# Shaping a nanobody against arsenate reductase

The target was a bacterial arsenate reductase of the glutaredoxin-coupled type, an enzyme family that converts arsenate to arsenite. The site comprised strand residues bordered by helices and loops, and the binder was a 116-residue nanobody (VHH).

Target sequence: MNTEFTLWHNPRCTKSRETLQILKDNNKNPIIREYLKDKPSESEIFNILELLKIDTNNKNEVLTIVRQKEKFWNSENIILSELSAKEIIEKLGEFPKGIQRPICIKNNTIAVIGRPPENILPLL

Starting nanobody: QVQLVESGGGLVQPGGRLRLSCAASGFTGDIGFVQWYRQSPGTERELVAAIIYQNNATDYGDSVKGRFTISRDNAKTTVYLEMNSLKPEDTATYYCSAYEGKKQYWGRGTQVTVSS

Co-folded model of the target and the binder:
Amino acid sequence: MNTEFTLWHNPRCTKSRETLQILKDNNKNPIIREYLKDKPSESEIFNILELLKIDTNNKNEVLTIVRQKEKFWNSENIILSELSAKEIIEKLGEFPKGIQRPICIKNNTIAVIGRPPENILPLL
Amino acid sequence: QVQLVESGGGLVQPGGRLRLSCAASGFTGDIGFVQWYRQSPGTERELVAAIIYQNNATDYGDSVKGRFTISRDNAKTTVYLEMNSLKPEDTATYYCSAYEGKKQYWGRGTQVTVSS
Repeated sequence: MNTEFTLWHNPRCTKSRETLQILKDNNKNPIIREYLKDKPSESEIFNILELLKIDTNNKNEVLTIVRQKEKFWNSENIILSELSAKEIIEKLGEFPKGIQRPICIKNNTIAVIGRPPENILPLL
Repeated sequence: QVQLVESGGGLVQPGGRLRLSCAASGFTGDIGFVQWYRQSPGTERELVAAIIYQNNATDYGDSVKGRFTISRDNAKTTVYLEMNSLKPEDTATYYCSAYEGKKQYWGRGTQVTVSS
């Protein structure tokens, strides 16, 4: 069966590079989605949340893909605790560096955050 | 001391069902995922099913899709394998495995025998 992988990748992130290496070591040739270079649309973000099994109406679940400790939240005067789930999703589209990486997507049907990178092993 | 203990194996007729349990204890860190493997004498271990703790995503080996279901309890200490429509070729020793970061742990296995 032809299995397609997509990796939401940041080459400057160790976990992202380690996850890519696991895919390569298992003879997978993923499509590299450099989400920091080409901002994802809101529609693409909703799709990734669905693949991760995140309830987009549940703030605590949405926060699991947010890099909450990034300094830019404060620089941009964004207080995550004051935002709704929908408002957080909108901010991720505006500031994609707030999106947790890497995200490994199998056949556009299932996704897993590679933290730790070994979490993708069951998909292979 | 980290331990994985399988239970629920036994002898069953073709078409029957069994429920295997994998009880995890002694982990100090977070379990990333649990897998069930099986092995018959003279063969390599075969991946049967996996559950990823991050989002409860599951995946299955082709030979068991639609017949087996992996799940875990609310306390997250036990992982189950529900086996339905069992066939003679499902006869094997079944092992659970758990990953904690890069560390992989194995149970001792439980025997499942499907025979008329």

Nothing was measured experimentally; all structures and binding effects were computational predictions. Residues are numbered sequentially along each chain, without an antibody numbering scheme. Each candidate carried one substitution in the nanobody and was compared with the current lead, the best design up to that point.

## CDR1 and CDR2 around target Pro122

The Phe33Leu variant, set against the starting design, was predicted to be a far weaker binder. In CDR1, Phe33 had rested against target Asn119, Leu121 and Pro122, whereas the leucine candidate could not be placed reliably on the target. Leucine is also hydrophobic, so the ring's broad, flat face may have been what suited this patch.

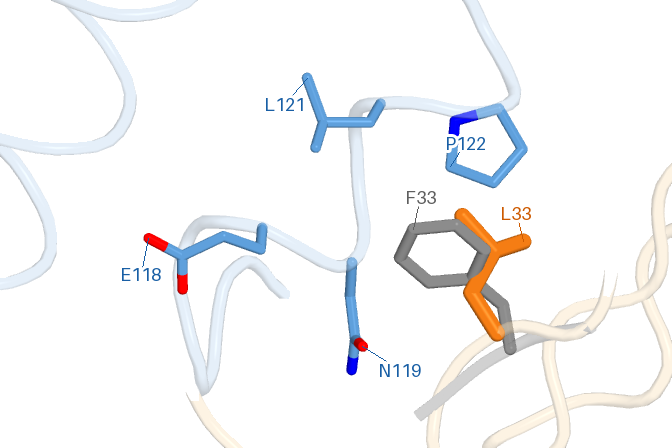
Phe33Leu, overlaid on the earlier design's pose near target Asn119, Leu121 and Pro122, with the old side chain gray, the new one orange and target residues blue. Only one of the repeated predictions is pictured each time, with dashes for its possible hydrogen bonds; the description keeps to bonds found in a majority of the models.

Ile52Ala left the starting design as much the better predicted binder. This CDR2 isoleucine had nestled among target Val112, Pro122 and Leu123, and with alanine the binding arrangement became uncertain. A methyl group was probably too small to fill that hydrophobic space.

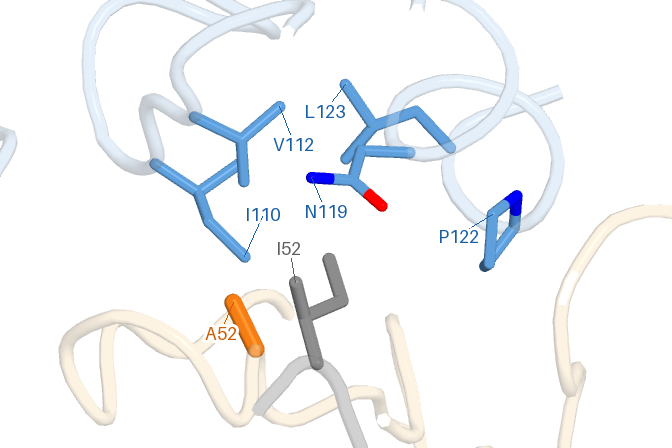
Ile52Ala beside target Val112, Pro122 and Leu123.

## CDR3 beside target Pro116 and Glu118

The candidate with Gly101Glu was a stronger predicted hit and became the current lead. Gly101 had grazed target Pro116 and Glu118, while the glutamate only brushed Glu118. Elsewhere, binder Phe33 lost its contact with target Asn119, and binder Lys102 lost its salt bridge to Glu118. These contacts did not explain the gain.

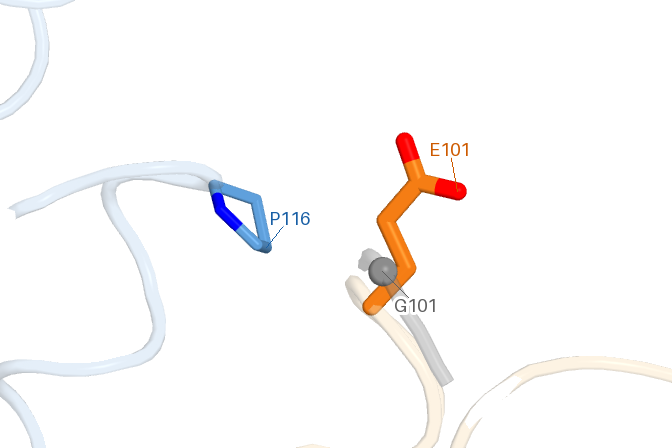
Gly101Glu beside target Pro116.

Tyr99Arg improved predicted engagement and was carried forward alongside Glu101. The tyrosine had lain against target Glu118 and Leu121, which arginine touched only lightly. However, binder Lys102 exchanged its packing against Glu118 for a restored salt bridge, and binder Asn55 gained contact with target Lys53. The benefit may have been indirect, with added positive charge suiting the surroundings of Glu118.

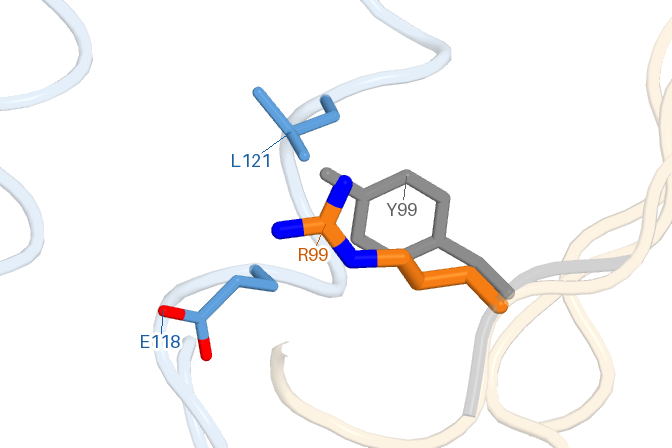
Tyr99Arg beside target Glu118 and Leu121.

In this lead, the reversion Glu101Gly reduced predicted binding, so glutamate stayed. Glu101 had by now settled against target Pro116, whereas glycine merely skimmed Pro116 and Glu118. Glutamate had thus been favored with either tyrosine or arginine at position 99, perhaps because it restrained the loop more than flexible glycine did.

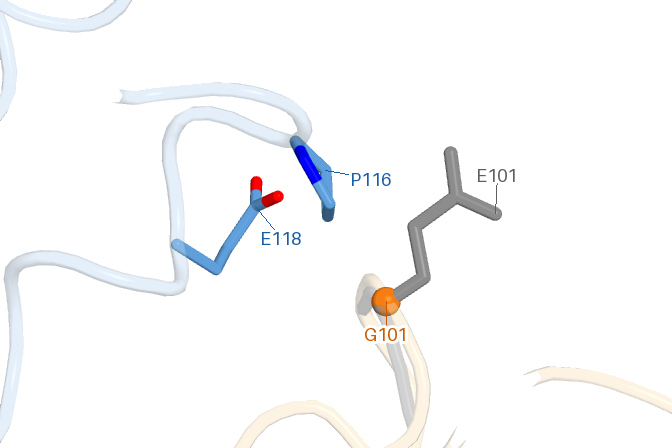
Glu101Gly beside target Pro116 and Glu118.

## CDR2 at target Ile113 and Lys106

The Gln54Gly variant was computed to bind far more weakly than the current lead. Gln54 had both lain against target Ile113 and hydrogen-bonded to its backbone, but glycine made no lasting contact. Binder Ile52 gained target Asn119 and lost Leu123, while binder Asn55 and Glu101 lost their packing against Lys53 and Pro116, respectively. Removing the side chain appeared to unsettle the interface well beyond one position.

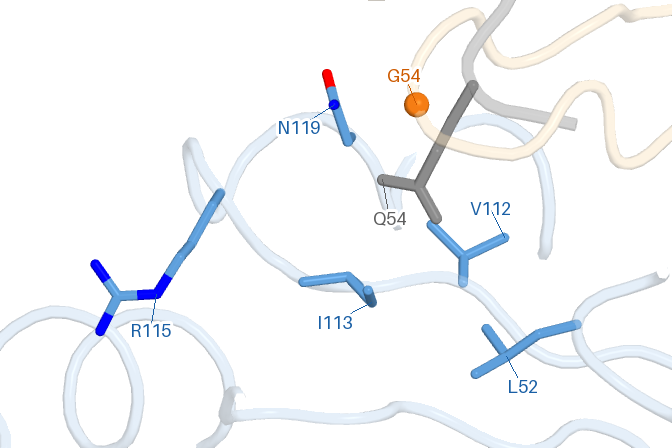
Gln54Gly near target Val112, Ile113 and Arg115.

With Asp59Gln, the current lead was outperformed in the predictions, and this candidate replaced it. Asp59 had formed a salt bridge with target Lys106. Glutamine kept that partner through a hydrogen bond and also reached target Leu123. An exposed salt bridge competes with water and may contribute little, so a longer, neutral side chain serving both the lysine and the leucine was plausibly the better fit.

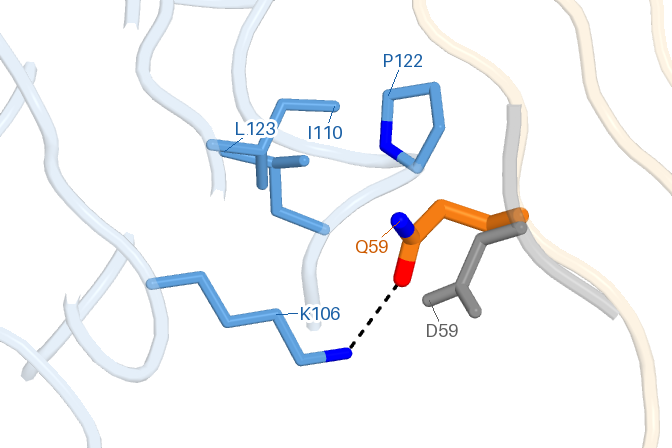
Asp59Gln beside target Lys106 and Leu123.

## The three loops from target Ile113 to Leu121

The candidate with Arg99Leu was a much weaker predicted hit than the current lead, which now carried Gln59, Arg99 and Glu101. Arginine had only slight contact with target Glu118 and Leu121. Leucine pressed against Glu118, and binder Lys102 gained a salt bridge to a different target glutamate, Glu18. Since both tyrosine and leucine packed against Glu118 yet fared worse than arginine, charge seemed to matter more here than close contact.

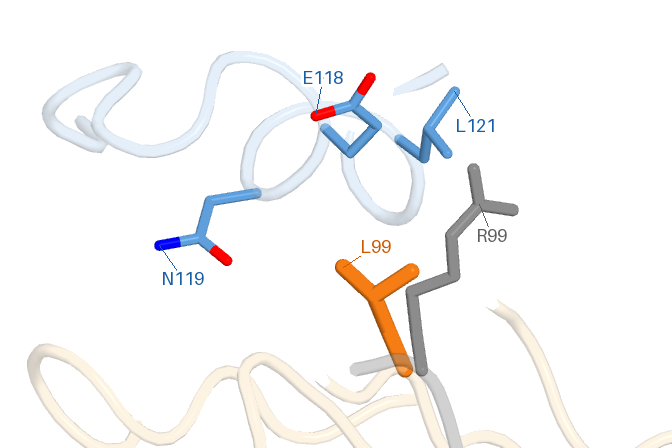
Arg99Leu beside target Glu118, Asn119 and Leu121.

Gln54Gly, tried this time with Gln59 present, sharply reduced predicted engagement. The hydrogen bond and packing at target Ile113 disappeared, and glycine offered nothing stable in their place. The improvement at position 59 had evidently not made Gln54 dispensable.

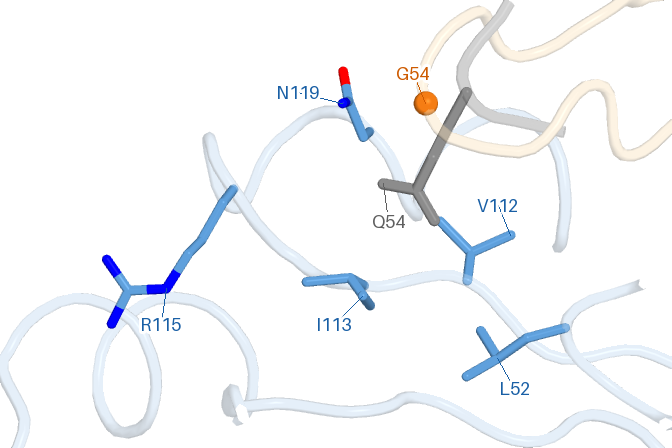
Gln54Gly in the Gln59 background, near target Val112, Ile113 and Arg115.

In CDR1, Gly32Arg lowered predicted binding. Glycine had scarcely touched target Asn119, while arginine extended onto Pro116. The new contact did not account for the decline, though the loop may have needed glycine's small size or backbone freedom.

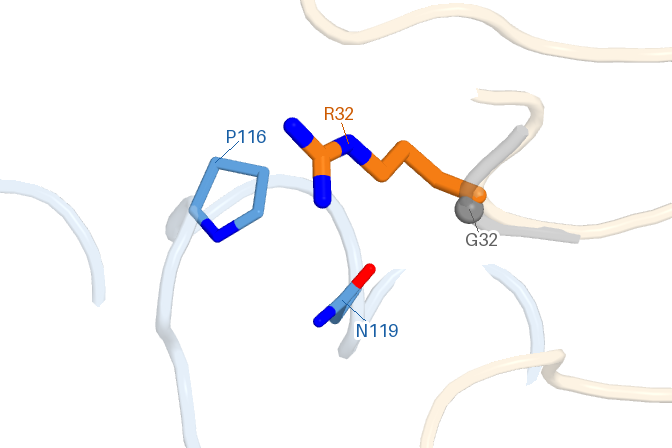
Gly32Arg beside target Pro116 and Asn119.

The Gln54Ile variant was expected to be a far weaker binder than the current lead. Isoleucine preserved the packing against target Ile113 but lacked the hydrogen bond to its backbone, and binder Ile52 picked up contact with Asn119. Hydrophobic contact alone seemed a poor replacement for a side chain that could also satisfy a polar backbone group.

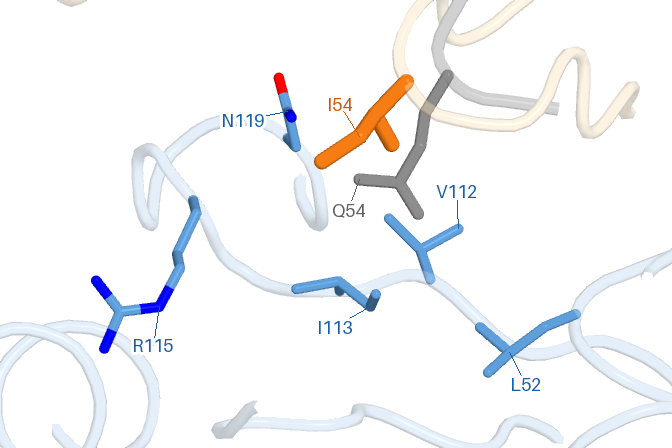
Gln54Ile near target Val112, Ile113 and Arg115.

Lys102Gly left the current lead far ahead in predicted binding. The CDR3 lysine had formed a salt bridge with target Glu118, whereas glycine had no persistent partner. New packing of binder Phe33 on Asn119, Asn55 on Leu52 and Arg99 on Leu121 did not compensate. Losing the charge pair was the likeliest cause, although glycine could also have loosened the loop.

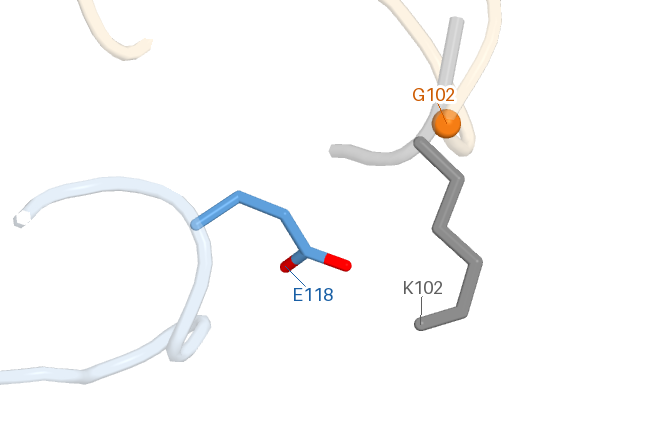
Lys102Gly beside target Glu118.

## CDR2 along the target strand from Ile110 to Ile113

The candidate with Ala57Val was a comparable predicted hit, and the current lead kept its alanine. Ala57 had touched target Ile110, and valine extended that contact to Lys53 and Val112. There was apparently room for a slightly larger hydrophobic side chain, but filling it brought no clear benefit.

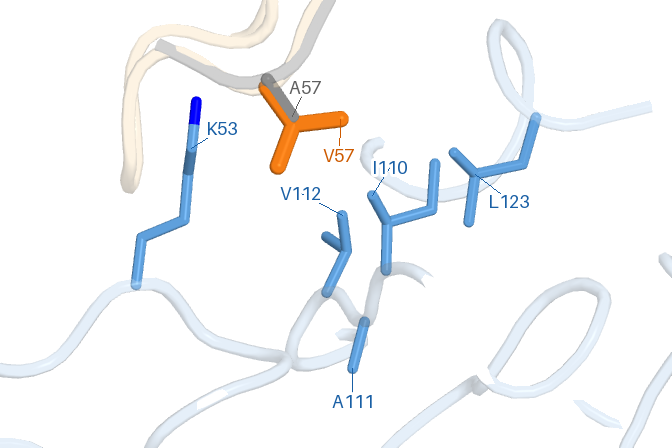
Ala57Val beside target Lys53, Ile110 and Val112.

Gln54Tyr greatly reduced predicted engagement. Like glutamine, tyrosine packed against target Ile113 and hydrogen-bonded to its backbone, and it also reached Val112. Meanwhile, binder Ile52 lost contact with Leu123, suggesting that the bulky ring had shifted the loop. Together with the glycine and isoleucine results, this implied that position 54 needed glutamine's slim shape as well as its hydrogen bond.

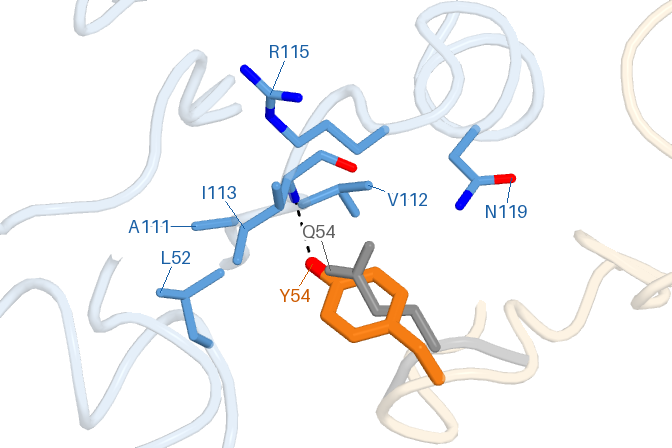
Gln54Tyr near target Ala111, Val112 and Ile113.

In the current lead, Ile52Phe cut predicted binding sharply. The ring retained isoleucine's contacts with target Val112, Pro122 and Leu123 and added Ile110. Binder Phe33, Gln54 and Asn55 also gained packing against Asn119, Val112 and Leu52, respectively. The wider contact did not explain the loss, but with alanine also disfavored, the space probably required a close match in size and shape.

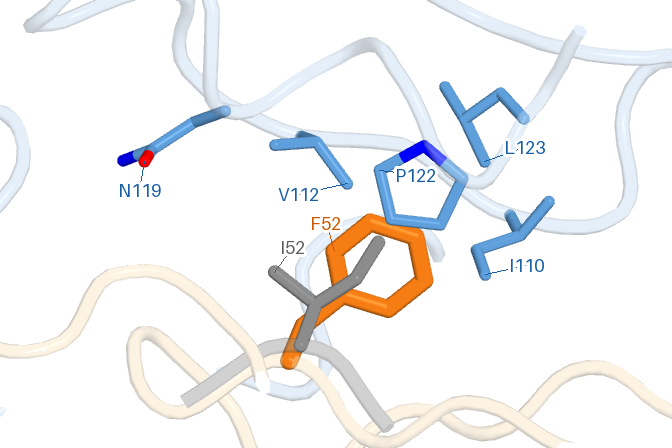
Ile52Phe among target Ile110, Val112, Pro122 and Leu123.

The Asn55Leu variant, set against the current lead, was predicted to bind far more weakly. Asn55 had hydrogen-bonded to the backbones of target Leu52 and Ala111 while resting against Lys53. With leucine, no dependable binding arrangement emerged. Leucine is roughly similar in size but lacks the amide, so those backbone groups probably needed a polar partner.

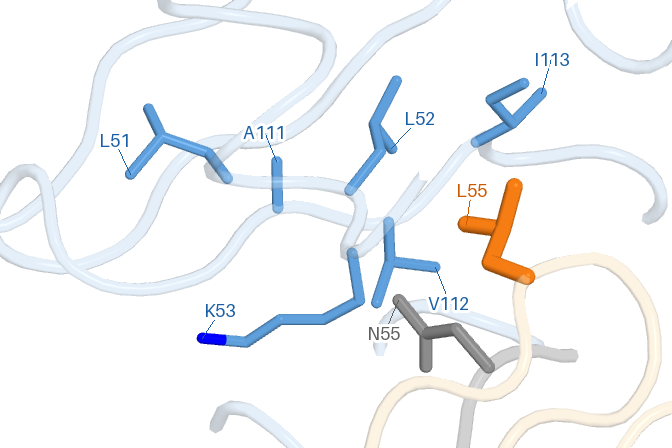
Asn55Leu near target Leu52, Lys53 and Ala111.

## The assembled interface

The best design overall combined Asp59Gln, Tyr99Arg and Gly101Glu. It was predicted to bind far better than the starting nanobody, and its interface was modelled with confidence.

Final nanobody: QVQLVESGGGLVQPGGRLRLSCAASGFTGDIGFVQWYRQSPGTERELVAAIIYQNNATQYGDSVKGRFTISRDNAKTTVYLEMNSLKPEDTATYYCSAREEKKQYWGRGTQVTVSS

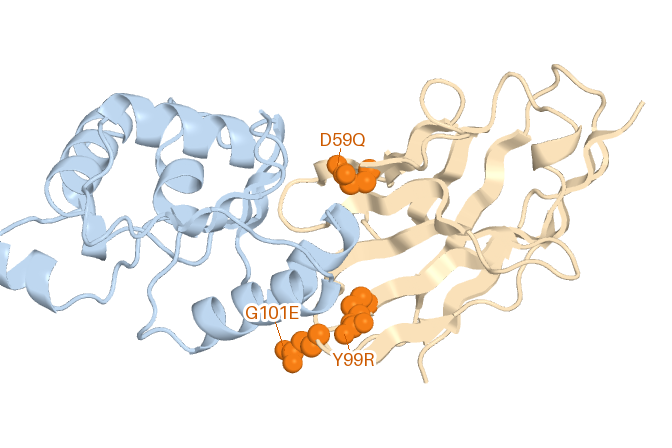
The whole final complex, with the target pale blue, the binder pale orange and the side chains that differ from the start shown as orange spheres.

The predictions favored a closely fitted hydrophobic center around target Pro122. Binder Phe33 supplied an aromatic face for Leu121 and Pro122, and Ile52 a medium-sized, branched side chain for Val112, Pro122 and Leu123. Binder Ala50 also touched Pro122 but was never varied, while position 57 accepted alanine or valine against Ile110.

Around that center, the predictions favored amides in CDR2: Gln54 for the backbone of target Ile113, Asn55 for the backbones of Leu52 and Ala111, and Gln59 for Lys106 and Leu123. In CDR3, they favored positive charge near target Glu118, with Lys102 forming the salt bridge and Arg99 nearby. Glutamate was preferred to glycine at position 101, for less certain reasons.

The changes to avoid, according to the predictions, were shrinking Phe33, making Ile52 much smaller or larger, and replacing the amides at 54 and 55 with hydrophobic or aromatic groups. Glycine at 54 or 102, leucine at 99 and arginine at 32 were also disfavored. Extra contact alone was a poor guide to predicted binding, which appeared to depend more on matching the size, polarity and charge of each side chain to its patch of the target.